Scientist: The target is an AMP-binding enzyme C-terminal domain-containing protein from flowering plants (Mesangiospermae): MGSLSAPTNSLGFGQVSSVEIERICNGVDKNVVETAAIGVPSPGGGPEQLVIAVVLKDLGNTKADLNQLKISFNSAVQKKLNPLFRVSQVLPLSSLPRTATNKVMRRVLRQQFDQNSRL

The starting design is an 82-residue minibinder: SEKEEGIRELIKALEWQIRMLKRRGRDARGFERALRILKKPNPSLRDAERAFRLMRAASDPRDPSAAVIYSHFRELIRVMRQ

The predicted pose of the binder on its target:
Amino acid sequence: MGSLSAPTNSLGFGQVSSVEIERICNGVDKNVVETAAIGVPSPGGGPEQLVIAVVLKDLGNTKADLNQLKISFNSAVQKKLNPLFRVSQVLPLSSLPRTATNKVMRRVLRQQFDQNSRL
Amino acid sequence: SEKEEGIRELIKALEWQIRMLKRRGRDARGFERALRILKKPNPSLRDAERAFRLMRAASDPRDPSAAVIYSHFRELIRVMRQ
């Protein structure tokens, strides 16, 4: 199964879908301060990837800790929303990019993810 | 195959969506009709397109579950048109 090519809106028909995913992910683990959900294009086409940016209380961002968190996010969104949801990556950040009115700037977040994935 | 895997995943997701709609007392008939089409042995491109239209018409665009089904359905059709 591949995802949509460009343009894609697989995370929903608006901002509401991202917010619901974020509410579910925020409740997965005590170490999670906040999350932001973004959809990013898959290399070579196919389904858009769901990436969860996460801010953590503690420095528990070793690969093992992040992989366990990814498993927990996957379980939660698949159980509460739909089994087609698949969290492909967890992106640990020190903070989420926000506007002056405290809204998450998902466009900036996607840019940050794109820059990281080039490495 | 990519087609067969995509259909299998969509069937699981449609079954989940139908259960959730019924739990909430909502009309699931459009999703049920789409599901029946995808459960045919070896659904054709025309079958997938009909199922997609039925599912799309039944979808609440604010529902994340409907949105992810829509995305995967559209991708299945893209794959089948190749």
């Amino acid at each position: 199964m591949g995802s949509l090519s460009a343009p894609t809106n697989s995370l929903g028909f608006g901002q509401v879908s991202s917010v619901e995913i974020e509410r579910i992910c925020n409740g997965v683990d005590k170490n999670v301060v906040e999350t932001a959900a973004i959809g990013v294009p898959s290399p070579g086409g196919g389904p858009e990837q769901l990436v969860i940016a996460v801010v953590l209380k503690d420095l528990g961002n070793t690969k093992a800790d992040l992989n366990q968190l990814k498993i927990s996010f996957n379980s939660a969104v698949q159980k509460k929303l739909n089994p087609l949801f698949r969290v492909s990556q967890v992106l640990p950040l020190s903070s989420l990019p926000r506007t002056a009115t405290n809204k998450v700037m998902r466009r900036v977040l996607r840019q940050q993810f794109d820059q990281n994935s080039r490495l | 195959s990519e087609k067969e895997e995509g259909i299998r995943e969509l069937i699981k997701a449609l079954e989940w969506q139908i259960r959730m709609l019924k739990r909430r007392g909502r009309d699931a008939r459009g999703f049920e009709r789409a599901l029946r089409i995808l459960k045919k042995p070896n659904p054709s491109l025309r079958d997938a397109e009909r199922a997609f239209r039925l599912m799309r018409a039944a979808s609440d665009p604010r529902d994340p579950s409907a949105a992810v089904i829509y995305s995967h359905f559209r991708e299945l059709i893209r794959v089948m048109r190749q």

How does it sit?

Colleague: Every structure and outcome here is computed rather than measured. The binder mainly uses helices 1 and 4. Its Ala13, Trp16, Ser65 and Val68 gather around the target loop from Asn82 to Phe85, while its His72 and Glu75 reach a second target loop at Gly46 and Pro47.

Scientist: What does A13G do in helix 1?

Colleague: Predicted binding is much stronger, and this mutant becomes the working design. Glycine keeps the backbone hydrogen bond to target Asn82 but gives up alanine's contact with Leu84. Binder Ile69 now meets that leucine, and binder Ser71 hydrogen-bonds to the backbone of target Glu48. Removing the methyl group may let helix 4 settle more closely.

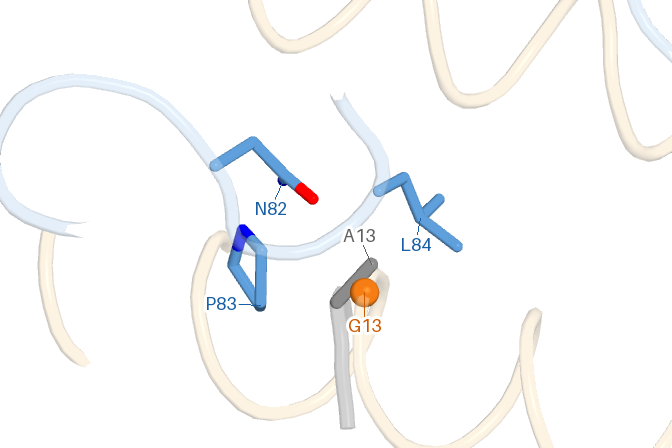
A13G beside target Asn82, Pro83 and Leu84, with the old side chain gray, the new residue orange and the target blue. Throughout, dashed lines are the polar contacts of just the one model drawn; the discussion ignores those that don't recur across predictions.

Scientist: And G13L with R74T?

Colleague: The pair is strongly disfavored by the calculation. No reliable pose emerges, so the new contacts are unknown. Binder Arg74 has no steady partner to lose, whereas leucine could crowd the backbone approach to target Asn82, though neither edit is tested alone.

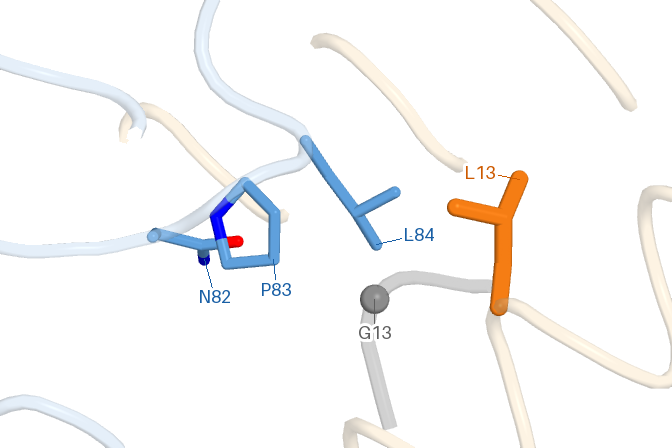
G13L with target Asn82, Pro83 and Leu84.

Scientist: What about W16F with V68A?

Colleague: The predicted effect is neutral, so neither is kept. Phenylalanine covers target Leu81, Asn82 and Pro83 as tryptophan does. In helix 4, alanine retains valine's contacts with target Leu84 and Phe85 but misses Asn82, which also loses its hydrogen bond from binder Ser65.

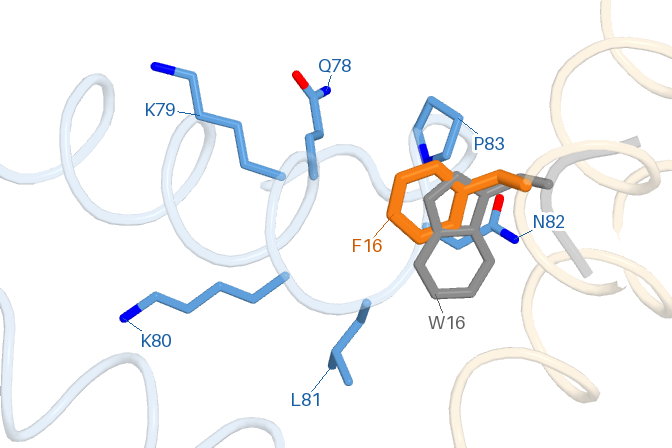
W16F alongside target Gln78 through Pro83.

Scientist: Suppose helix 4 takes S65D and Y70E.

Colleague: Predicted binding is far weaker, and the mutant cannot be placed with confidence. In the working design, Ser65 hydrogen-bonds to target Asn82, while Tyr70 only grazes target Ser10. Burying a charge in place of the small serine could be costly, but either new acid may contribute.

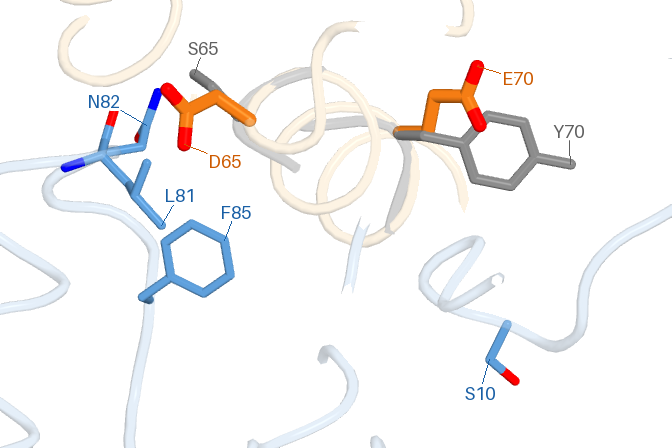
S65D and Y70E laid onto the earlier design's pose, with target Ser10, Leu81, Asn82 and Phe85.

Scientist: How does A67L fare in the same helix?

Colleague: It is neither favored nor disfavored by the calculation, and alanine stays. Leucine keeps the contact with target Gly12 and extends to Pro7, but that extra nonpolar surface seems to add little.

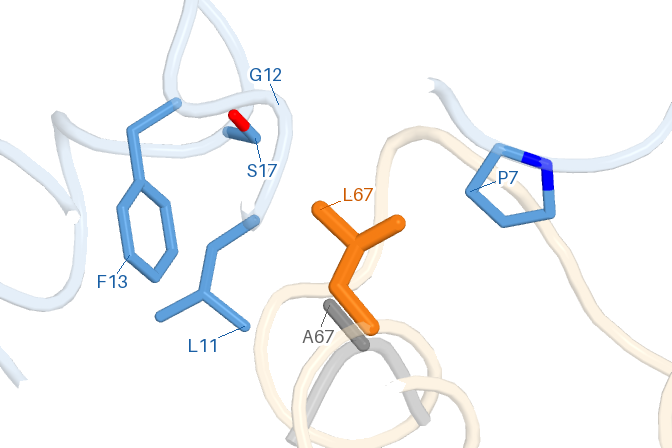
A67L near target Pro7, Leu11, Gly12 and Phe13.

Scientist: What happens with G13Y and H72W?

Colleague: The predicted effect is strongly negative, with no dependable pose. Binder Gly13 normally lies against target Asn82, and binder His72 against target Pro47 and Leu84. Either larger ring might not fit. Both mutants with a bulky residue at binder position 13 fare badly, which suggests tight space, although each carries a second edit.

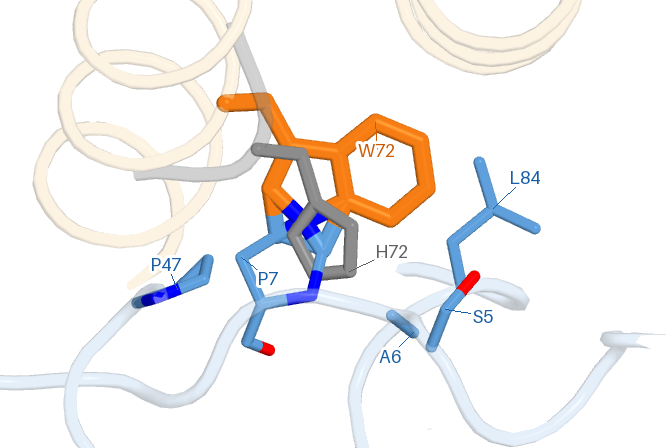
H72W with target residues including Pro47 and Leu84.

Scientist: And W16F paired with E75Y?

Colleague: This pair is favored by the calculation and joins A13G in the working design. Phenylalanine keeps tryptophan's contacts with target Leu81 through Pro83 and adds Lys79 and Lys80. In helix 4, tyrosine loses glutamate's hydrogen bond to the target Gly46 backbone but lies across Gly45 as well as Gly46 and Pro47. Binder Arg78 gains a hydrogen bond to the target Gly45 backbone. A flat ring plausibly suits the exposed backbone of a glycine-rich loop, but the credit belongs to the pair.

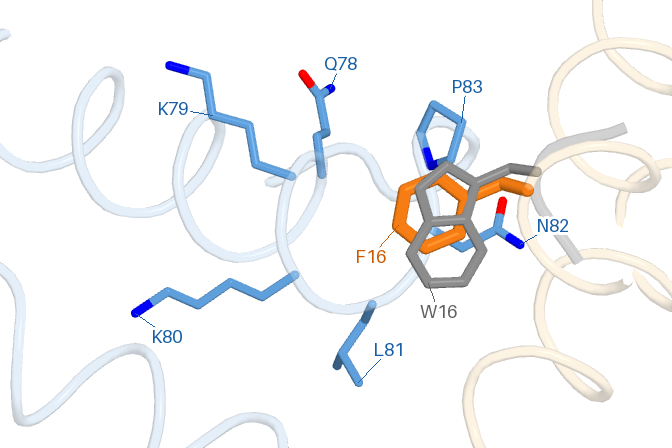
W16F with target Lys79, Lys80, Leu81, Asn82 and Pro83.

Scientist: What do S65T and V68W do together?

Colleague: They make predicted binding much weaker, leaving the pose uncertain. Binder Ser65 and Val68 both meet target Asn82, and the valine also nestles against target Leu84 and Phe85. There may be too little room for an added methyl, a large indole ring, or both.

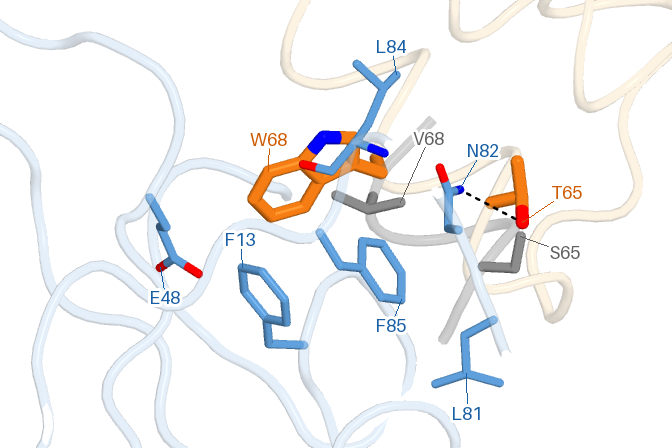
V68W and S65T around target Leu81, Asn82, Leu84 and Phe85.

Scientist: And V68S alone?

Colleague: The predicted effect is negative, so valine stays. Serine still touches target Leu84 and Phe85 but not Asn82. Binder Ser65 loses its hydrogen bond to that asparagine, and binder Phe16 loses target Lys79 and Lys80. The earlier mutant containing V68A loses the same Asn82 contacts at no net cost, so the trouble may be a polar hydroxyl against hydrophobic side chains.

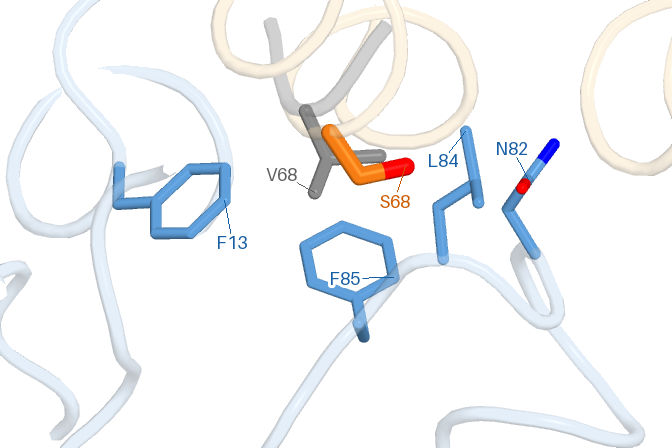
V68S beside target Asn82, Leu84 and Phe85.

Scientist: What about P61M with Y75S?

Colleague: Predicted binding is about the same, and neither is carried forward. In the binder loop before helix 4, methionine merely brushes target Val16, as proline does. Serine keeps target Gly46 and Pro47 while losing Gly45, which suggests that tyrosine's ring is not essential.

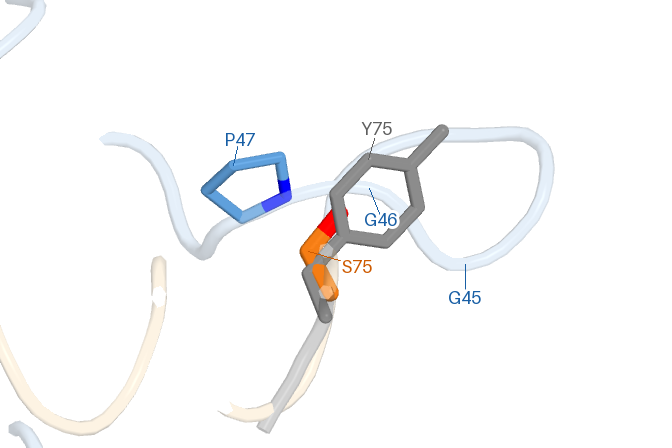
Y75S with target Gly45, Gly46 and Pro47.

Scientist: How do E9N and R74Q compare?

Colleague: The calculation shows no real preference, so the working design stands. Binder position 9, in helix 1, skims target Leu84 either way, and position 74 still lacks a steady partner. Binder His72 gains a hydrogen bond to the target Leu84 backbone without evident benefit.

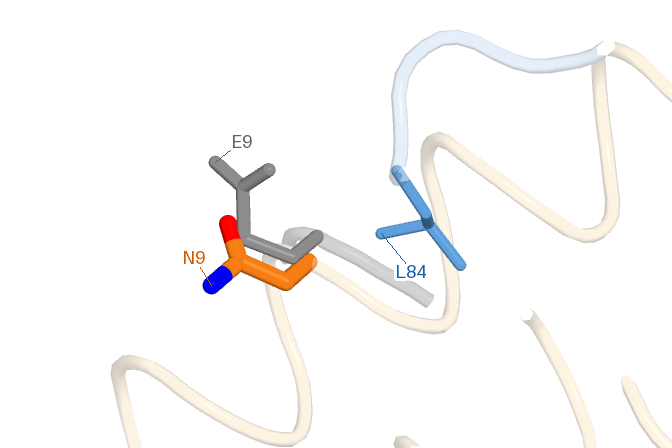
E9N near target Leu84.

Scientist: And H72M with R78Q, along helix 4?

Colleague: Predicted binding is weaker, so both are dropped. Methionine preserves histidine's packing against target Pro47 and Leu84. Glutamine, however, hardly reaches target Gly45, where arginine both packs and hydrogen-bonds to the backbone. That loss is a plausible cause, though the two edits are not separated.

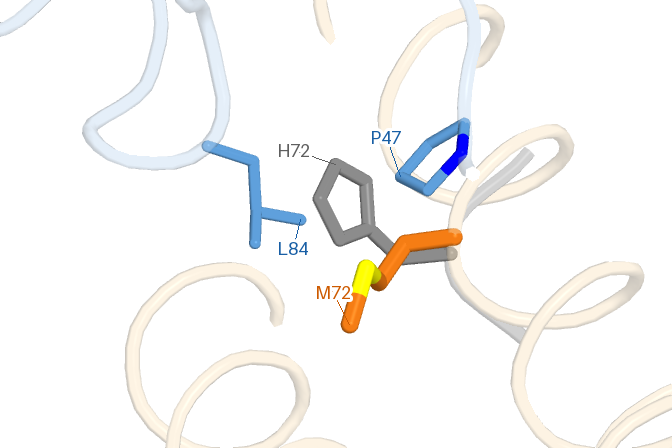
H72M with target Pro47 and Leu84.

Scientist: What does P61K do in the binder loop?

Colleague: Its predicted effect is negligible, and proline remains. Lysine adds glancing contacts with target Phe13 and Gln15 to the faint one with Val16. As with methionine, nothing there amounts to firm packing.

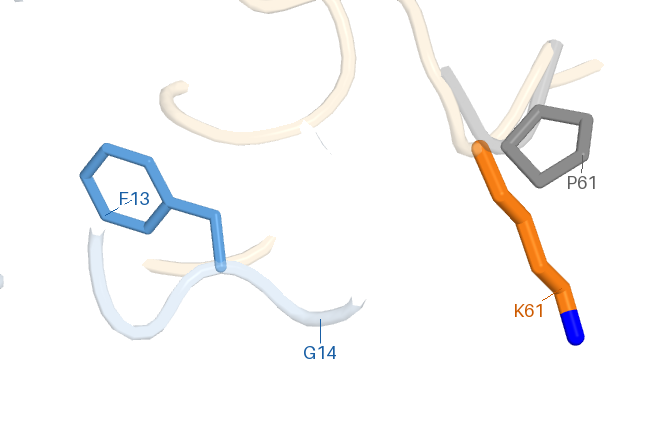
P61K near target Phe13 and Gly14.

Scientist: And P64A, near the start of helix 4?

Colleague: Predicted binding is essentially unchanged, so the edit is not kept. Alanine retains proline's contact with target Ile21 and adds Ser17 and Glu20, with a backbone hydrogen bond to the latter. Meanwhile, binder Phe16 loses target Lys79, so gains and losses may cancel.

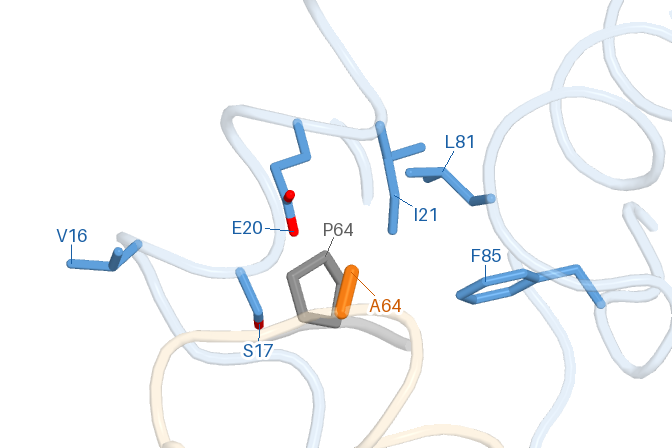
P64A with target residues including Ser17, Glu20 and Ile21.

Scientist: What about R56Y in helix 3?

Colleague: The calculation rates it about level, and arginine stays. Tyrosine reaches target Ala6, where arginine has no lasting contact, while binder Phe16 again loses target Lys79. This peripheral contact appears to offer no net advantage.

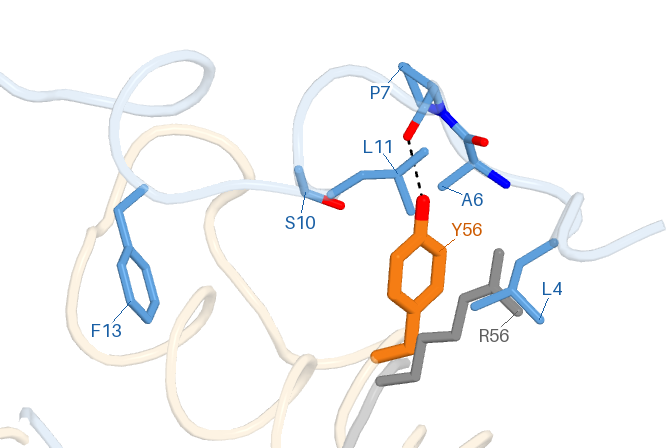
R56Y near target Leu4, Ala6 and Pro7.

Scientist: How does Y70R fare in helix 4?

Colleague: The predicted effect is positive, and it enters the working design. Tyrosine rests against target Leu11, whereas arginine only brushes Asn9 and Val16. These contacts do not explain the gain.

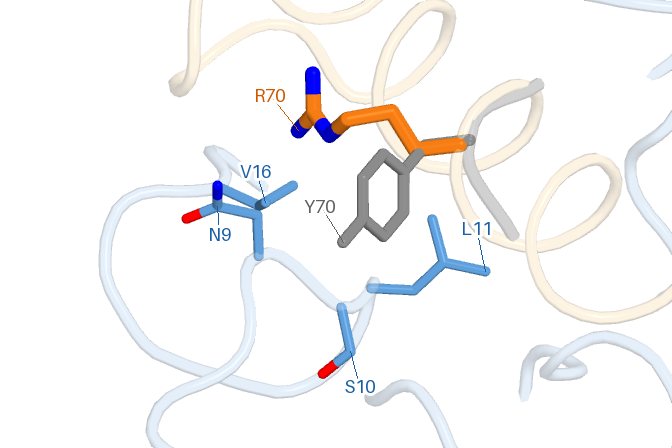
Y70R with target Asn9, Ser10, Leu11 and Val16.

Scientist: Which design comes out best overall?

Colleague: The one carrying A13G, W16F, Y70R and E75Y, whose predicted binding is far stronger than the starting design's and whose interface is modelled with confidence. Its sequence is: SEKEEGIRELIKGLEFQIRMLKRRGRDARGFERALRILKKPNPSLRDAERAFRLMRAASDPRDPSAAVIRSHFRYLIRVMRQ

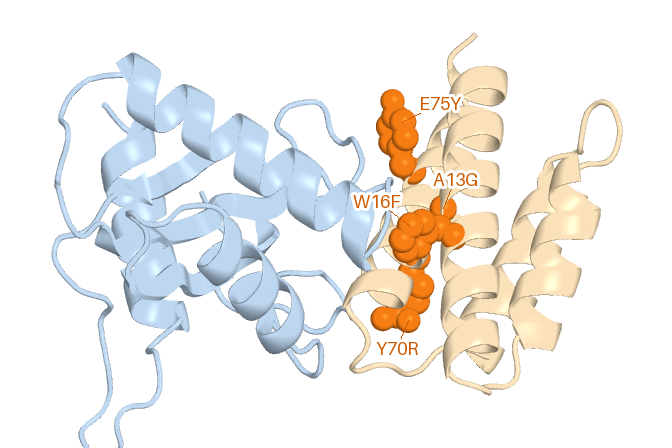
The whole final complex, with the target pale blue, the binder pale orange and the side chains that differ from the start as orange spheres.

Scientist: So what does this target want from a binder?

Colleague: The predictions favor a close fit around the target loop from Asn82 to Phe85. On the binder, that means glycine at 13 for a close backbone approach, an aromatic ring at 16, a small hydrogen-bonding serine at 65, and aliphatic side chains at 68 and 69.

Along the target loop from Gly45 to Glu48, they favor keeping binder His72 and Arg78, with Ser71 and Arg78 hydrogen-bonding to the target backbone and Tyr75 lying across it, although serine appears tolerated at 75. Arginine is preferred to tyrosine at binder position 70. The final model also has salt bridges from binder Glu9 to target Arg86 and from binder Arg24 to target Glu20, though their worth is not isolated.

Binder positions 56, 61, 64 and 67 seem indifferent to the edits tried. The predictions disfavor serine at 68 and, on the evidence of paired edits only, bulk at 13 or 68, acids at 65 and 70, and replacing His72 and Arg78 together.